User: The target is a TetR family transcriptional regulator: MAETSPARERTRREIEQQAMALFASKGYSATSLQDIATAAGCSKATVLYHFNGKAAVLAAVLAPSQQALKDVVAEASQLPPAEAQELAITRFSALAVELRGLIAVLQDVLPTMEEMPEFADLVADGIELTHILAGRGADRLEQEIAKFAINGLLGECRHPDGRSDEELRELCDTAFRRLLRPPPTP

The starting design is a 68-residue minibinder: SDQAAYDATKAQIVAVLRQLAELDKREDKPGEETPEEAAERERQQREARARLARLKELSRELWRRISQ

Computed backbone of the complex, before any changes:
Amino acid sequence: MAETSPARERTRREIEQQAMALFASKGYSATSLQDIATAAGCSKATVLYHFNGKAAVLAAVLAPSQQALKDVVAEASQLPPAEAQELAITRFSALAVELRGLIAVLQDVLPTMEEMPEFADLVADGIELTHILAGRGADRLEQEIAKFAINGLLGECRHPDGRSDEELRELCDTAFRRLLRPPPTP
Amino acid sequence: SDQAAYDATKAQIVAVLRQLAELDKREDKPGEETPEEAAERERQQREARARLARLKELSRELWRRISQ
Repeated sequence: MAETSPARERTRREIEQQAMALFASKGYSATSLQDIATAAGCSKATVLYHFNGKAAVLAAVLAPSQQALKDVVAEASQLPPAEAQELAITRFSALAVELRGLIAVLQDVLPTMEEMPEFADLVADGIELTHILAGRGADRLEQEIAKFAINGLLGECRHPDGRSDEELRELCDTAFRRLLRPPPTP
Repeated sequence: SDQAAYDATKAQIVAVLRQLAELDKREDKPGEETPEEAAERERQQREARARLARLKELSRELWRRISQ
């Protein structure tokens, strides 16, 4: 018999919250389903009732990041290349500030995420963001520089010791503007 | 060389992460294992997690040496 919608939602959110904390502190691969269940105050069977495995729990934890990335890519795709690049720089910088806790969760899983079907859309949108930041039509070197900049800035977001939100935003914005070239004029 | 050791260590980390992903998939389906199979899976998970921790420490040490 299914729980009522409010109680089921509360349990699901508690599992997500505890999983996020464990993934951030121990890493995704080092965290077991039993660890999550214990932290959430429920059984492993209860976790599996709400999620189809540990990868599904991670997908739920990353859902806000996935949606935010999808929104940026969708909006940028409607703009000329220079405007799309500008939008992507501004939105990445804002998301870095807002989501720096979730970026720590990503550290452990990034090497294998491309191989996890649960994250196919996130990976595809990340690749598209890189193309937008590089400037649509940019050559391979410019695309590699954009990838380098993104990876470096994600690392800084994980450990923003002593930086205010404004300092981190300014770092992201300045780094992109120094490393990325405007796309060619049509 | 330290660069070659670092590259090899990173490859081993990826291999262990893939091993853990496969073991996790088996744990996601508890009714598909006998108690003996579950115990062996748990042993393999413990060993893989311990190896992962050791490889991560080695990776950090090699990176420090390369960066000097």

How does it sit?

Reply: All structures and binding changes here are computed, not measured. Two binder helices lie against the target. Binder R18, D24, E27 and K56 form salt bridges with target E115, K54, K44 and D108, respectively, while binder L20 and R49 meet the stretch around target S29.

User: The first round is Q3L, at a first-helix position without lasting target contact. Is it expected to increase affinity?

Reply: Yes, an increase is expected. Leucine makes no lasting contact either, so the interface doesn't explain the gain. Q3L enters the working design, the baseline for the next edit.

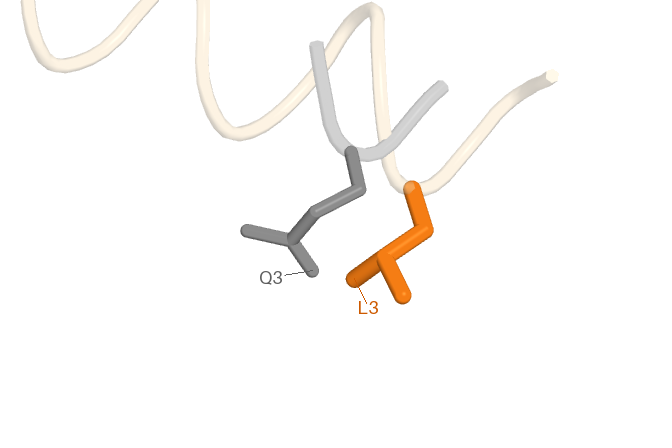
Q3L has no target residue near enough to draw; close-ups show old side chains gray, new ones orange and target residues blue. In every panel, a dashed line is a polar contact in that particular model; some don't hold up in repeat predictions, and the text doesn't count them.

User: In the second helix, R49 hydrogen-bonds to the backbone of target S29 and rests against A30 and S32, while binder L52 grazes S29. Will the target be bound less tightly after R49S+L52V?

Reply: Yes, far less tightly in the prediction, so both are dropped. No reliable binding arrangement emerges. Serine probably cannot match arginine's reach, though either edit could be responsible.

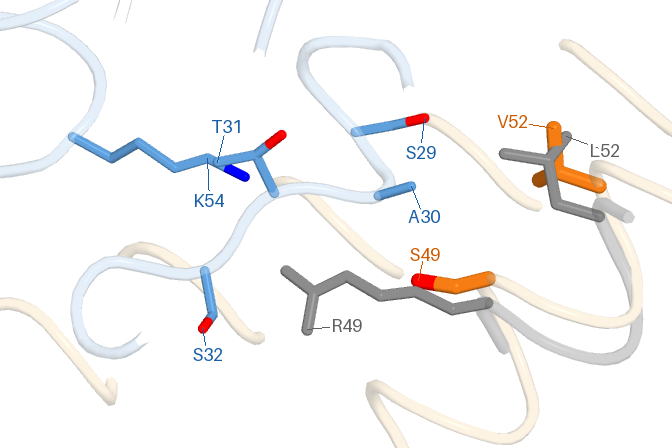
R49S+L52V beside target S29, A30, T31, S32 and K54.

User: First-helix A21 has no steady partner, and second-helix E42 brushes target K44. Does A21V+E42Q strengthen or weaken the complex?

Reply: It is predicted to weaken it, and is set aside. The binder's placement becomes uncertain. Valine suits helices poorly and glutamine removes a charge near a lysine, so either might contribute.

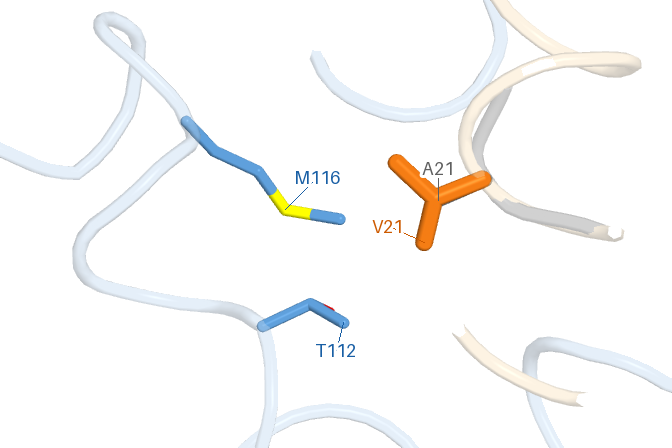
A21V overlaid on the earlier design's pose, near target T112 and M116.

User: First-helix R18 touches target T112 and pairs with E115. Does R18M represent an improvement in binding?

Reply: No, a large predicted regression, so R18 stays. The variant has no dependable docking position, plausibly because methionine keeps much of the length but lacks the positive charge.

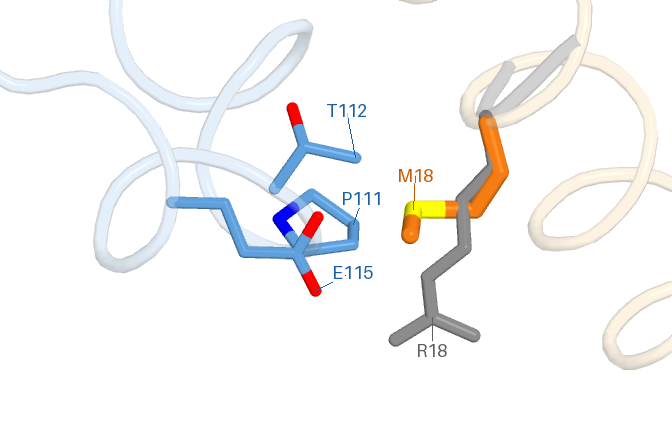
R18M with target P111, T112 and E115.

User: Neighbouring L17 lies against target D108 and P111. Is L17A likely to strengthen binding?

Reply: Yes, a large gain is predicted, and L17A joins the working design. Alanine only skims target S29 and T112, but binder L20 now packs against S29, and binder R49 gains hydrogen bonds to the backbone of target A30 and T31. Removing bulk may let the helices settle better.

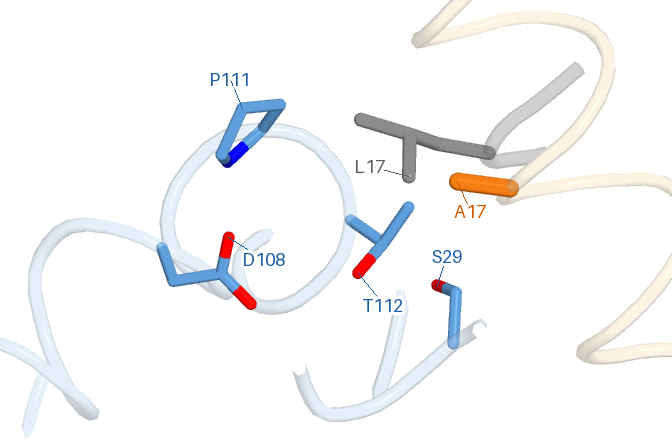
L17A among target S29, D108, P111 and T112.

User: Binder R18 still leans on target E115 and forms its salt bridge. Is R18N expected to raise affinity?

Reply: No, a steep decrease is expected, and the edit is discarded. No convincing complex emerges. Short, neutral asparagine presumably cannot replace the charge pair.

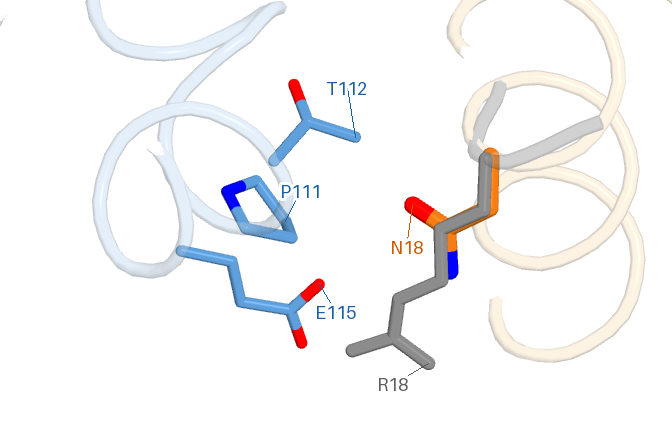
R18N near target P111, T112 and E115.

User: Will the target be held less tightly if that same E115 partner is trimmed by R18A?

Reply: Yes, less tightly as modelled, so arginine remains. Alanine makes no lasting target contact. Lost charge fits all three replacements, though the contacts don't explain why alanine costs less.

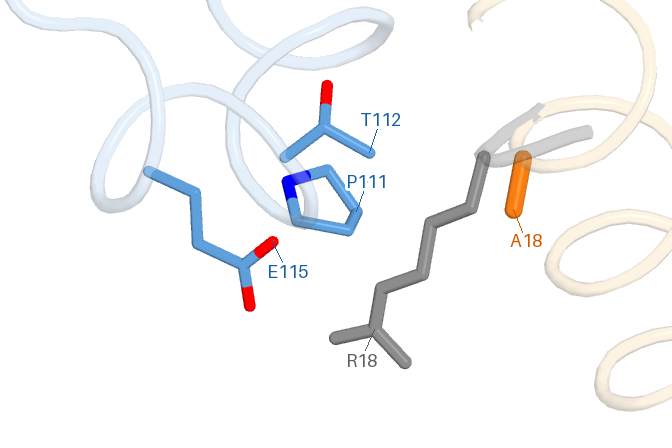
R18A alongside target P111, T112 and E115.

User: First-helix D28 touches target G53 and hydrogen-bonds to the K54 backbone. Binder R49 bonds to the backbone of target S29, A30 and T31. Does D28Y+R49A strengthen or weaken the complex?

Reply: It weakens the predicted complex greatly, and neither edit is kept. The binder has no clear placement. Both original side chains bond to target backbone, so either loss could matter.

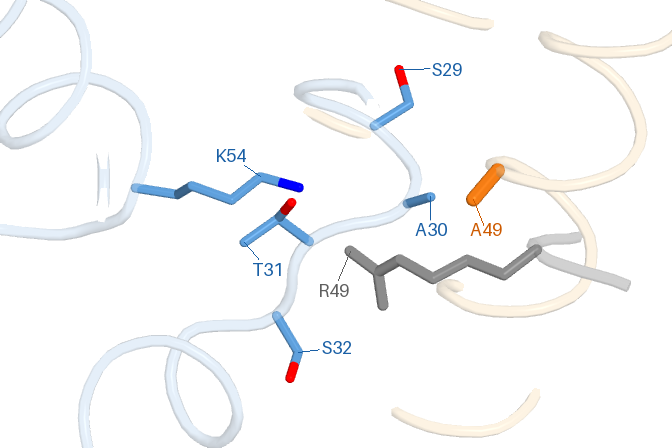
R49A with target S29, A30, T31, S32 and K54.

User: Binder A17 skims target S29 and T112, and binder L52 now rests on S29 and A30. Does A17D+L52I improve binding?

Reply: No, the computed result is a large regression, so the pair is dropped. D17 hydrogen-bonds to target S29, which I52 only grazes. Binder V14 loses target P111, and binder R49 loses its bond to target A30. Aspartate's size and charge, or isoleucine's branching, may disturb the fit more than the new bond repays.

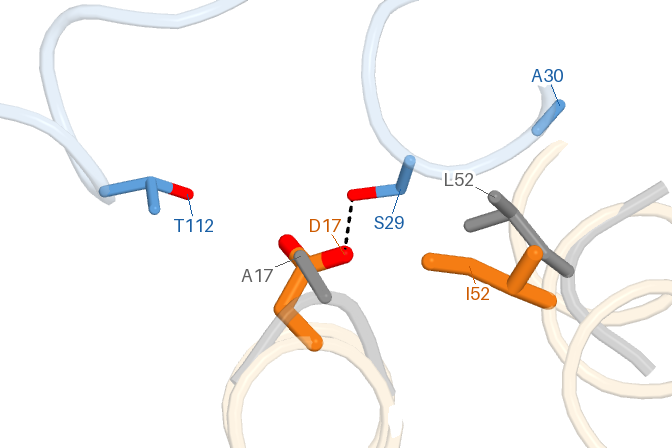
A17D+L52I beside target S29, A30 and T112.

User: In the first helix, V14 sits against target P111, while binder A21 still lacks a partner. Is V14T+A21L likely to strengthen binding?

Reply: Yes, stronger binding is predicted, and both enter the working design. T14 lightly touches target P111 and T112, and L21 reaches target M116. That hydrophobic contact is a plausible cause, but neither edit is tested alone.

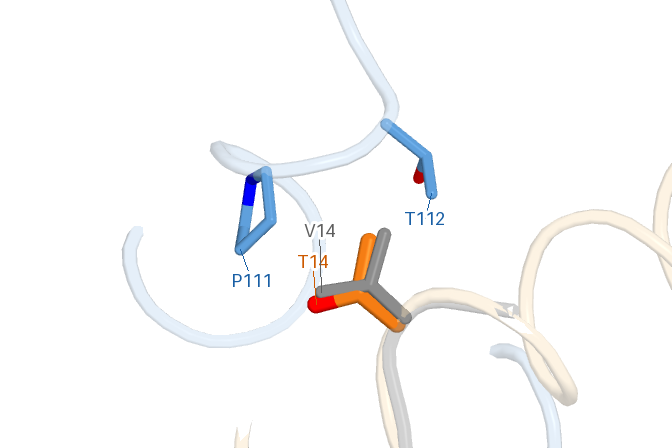
V14T next to target P111 and T112.

User: With binder L21 resting on target M116, is L21F expected to increase affinity?

Reply: No, a decrease is expected, so leucine stays. Phenylalanine contacts target E115 and M116. Binder R18 gains a bond to the target P111 backbone but stops packing against E115, which now has binder E22's like charge nearby. The ring may crowd this charged patch.

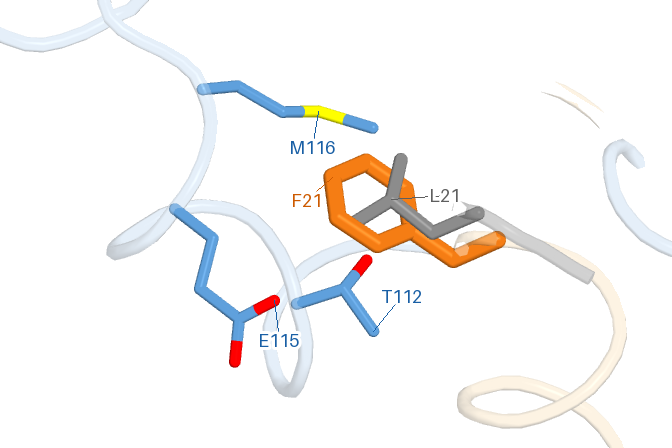
L21F with target T112, E115 and M116.

User: First-helix L20 presses against target S29. Will binding be looser after L20Y?

Reply: Yes, it is predicted to be much looser, and L20 is retained. No trustworthy pose emerges; tyrosine may be too large for the space.

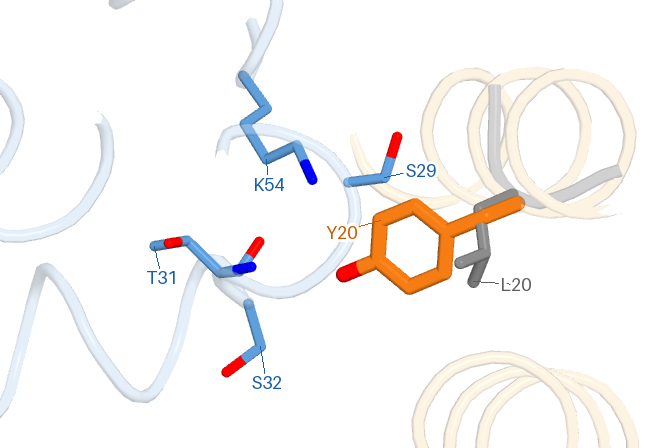
L20Y overlaid on the earlier design's pose, near target S29, T31, S32 and K54.

User: Back at binder L21, the partner of target M116, does L21W represent an improvement?

Reply: No, a modelled regression, leaving the working design unchanged. Tryptophan touches target T112, E115 and M116, but binder R18 loses both its packing and its salt bridge with E115. Binder K10 also nears the like-charged target R158. Again, a ring seems to displace a useful neighbour.

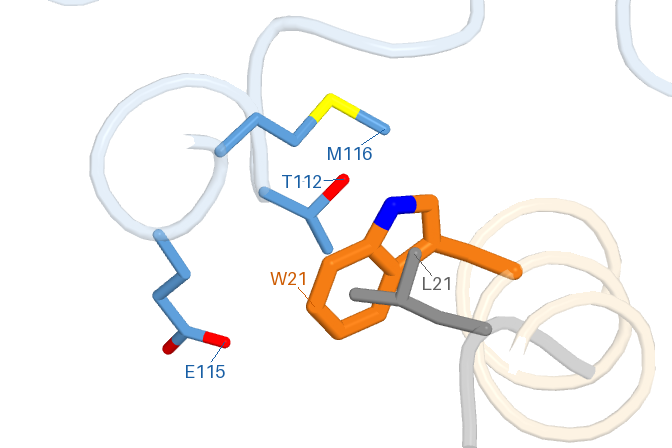
L21W beside target T112, E115 and M116.

User: Is L20A, which shortens the leucine lying on target S29, likely to strengthen binding?

Reply: No, it is predicted to weaken it sharply and is not kept. Alanine scarcely reaches S29, and binder L52 loses its packing against target S29 and A30. With both smaller and larger replacements faring badly, leucine's size appears well matched.

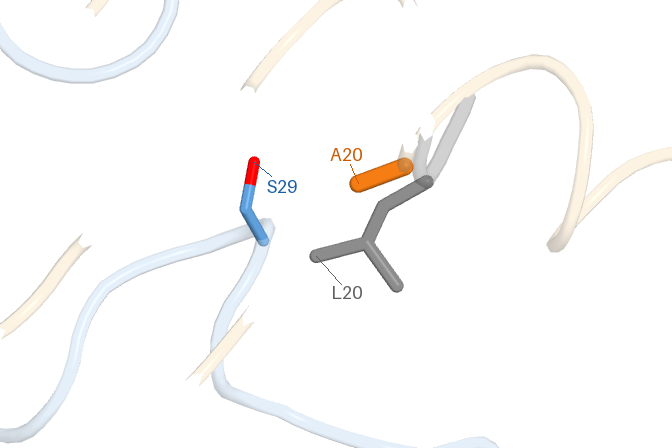
L20A next to target S29.

User: Second-helix L52 covers target S29 and A30. Is L52D expected to increase affinity?

Reply: No, a large decrease is expected, so L52 stays. The binder cannot be placed reliably. Aspartate probably sacrifices nonpolar packing and puts a charge where water has limited access.

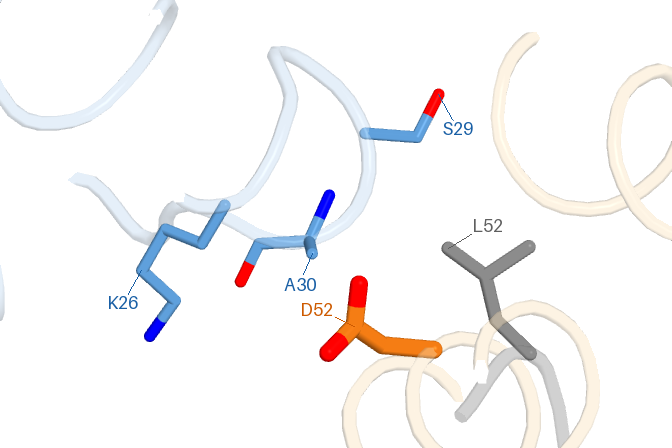
L52D overlaid on the earlier design's pose, near target K26, S29 and A30.

User: Which design comes out best?

Reply: Q3L+V14T+L17A+A21L has a confidently modelled interface and far better predicted binding than the start: SDLAAYDATKAQITAVARQLLELDKREDKPGEETPEEAAERERQQREARARLARLKELSRELWRRISQ

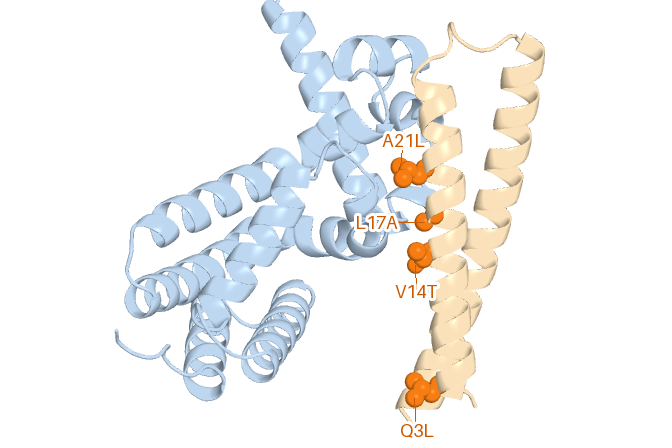
The final complex, with the target pale blue, the binder pale orange and side chains that differ from the start as orange spheres.

User: What does this target want from a binder?

Reply: The predictions favor arginine at binder position 18 to pair with target E115, leucines at 20 and 52 against the target's S29–A30 patch, and a small alanine at 17. At 21, they prefer leucine against target M116 over either aromatic tried.

Binder R49 and D28 supply hydrogen bonds to the target backbone and look worth keeping, though each is changed only alongside another edit. Binder D24, E27 and K56 form salt bridges whose importance goes untested.

The predictions argue against removing the charge at 18, adding bulk at 17, resizing 20 or putting an acid at 52. They also disfavor gaining a contact at the expense of its neighbours.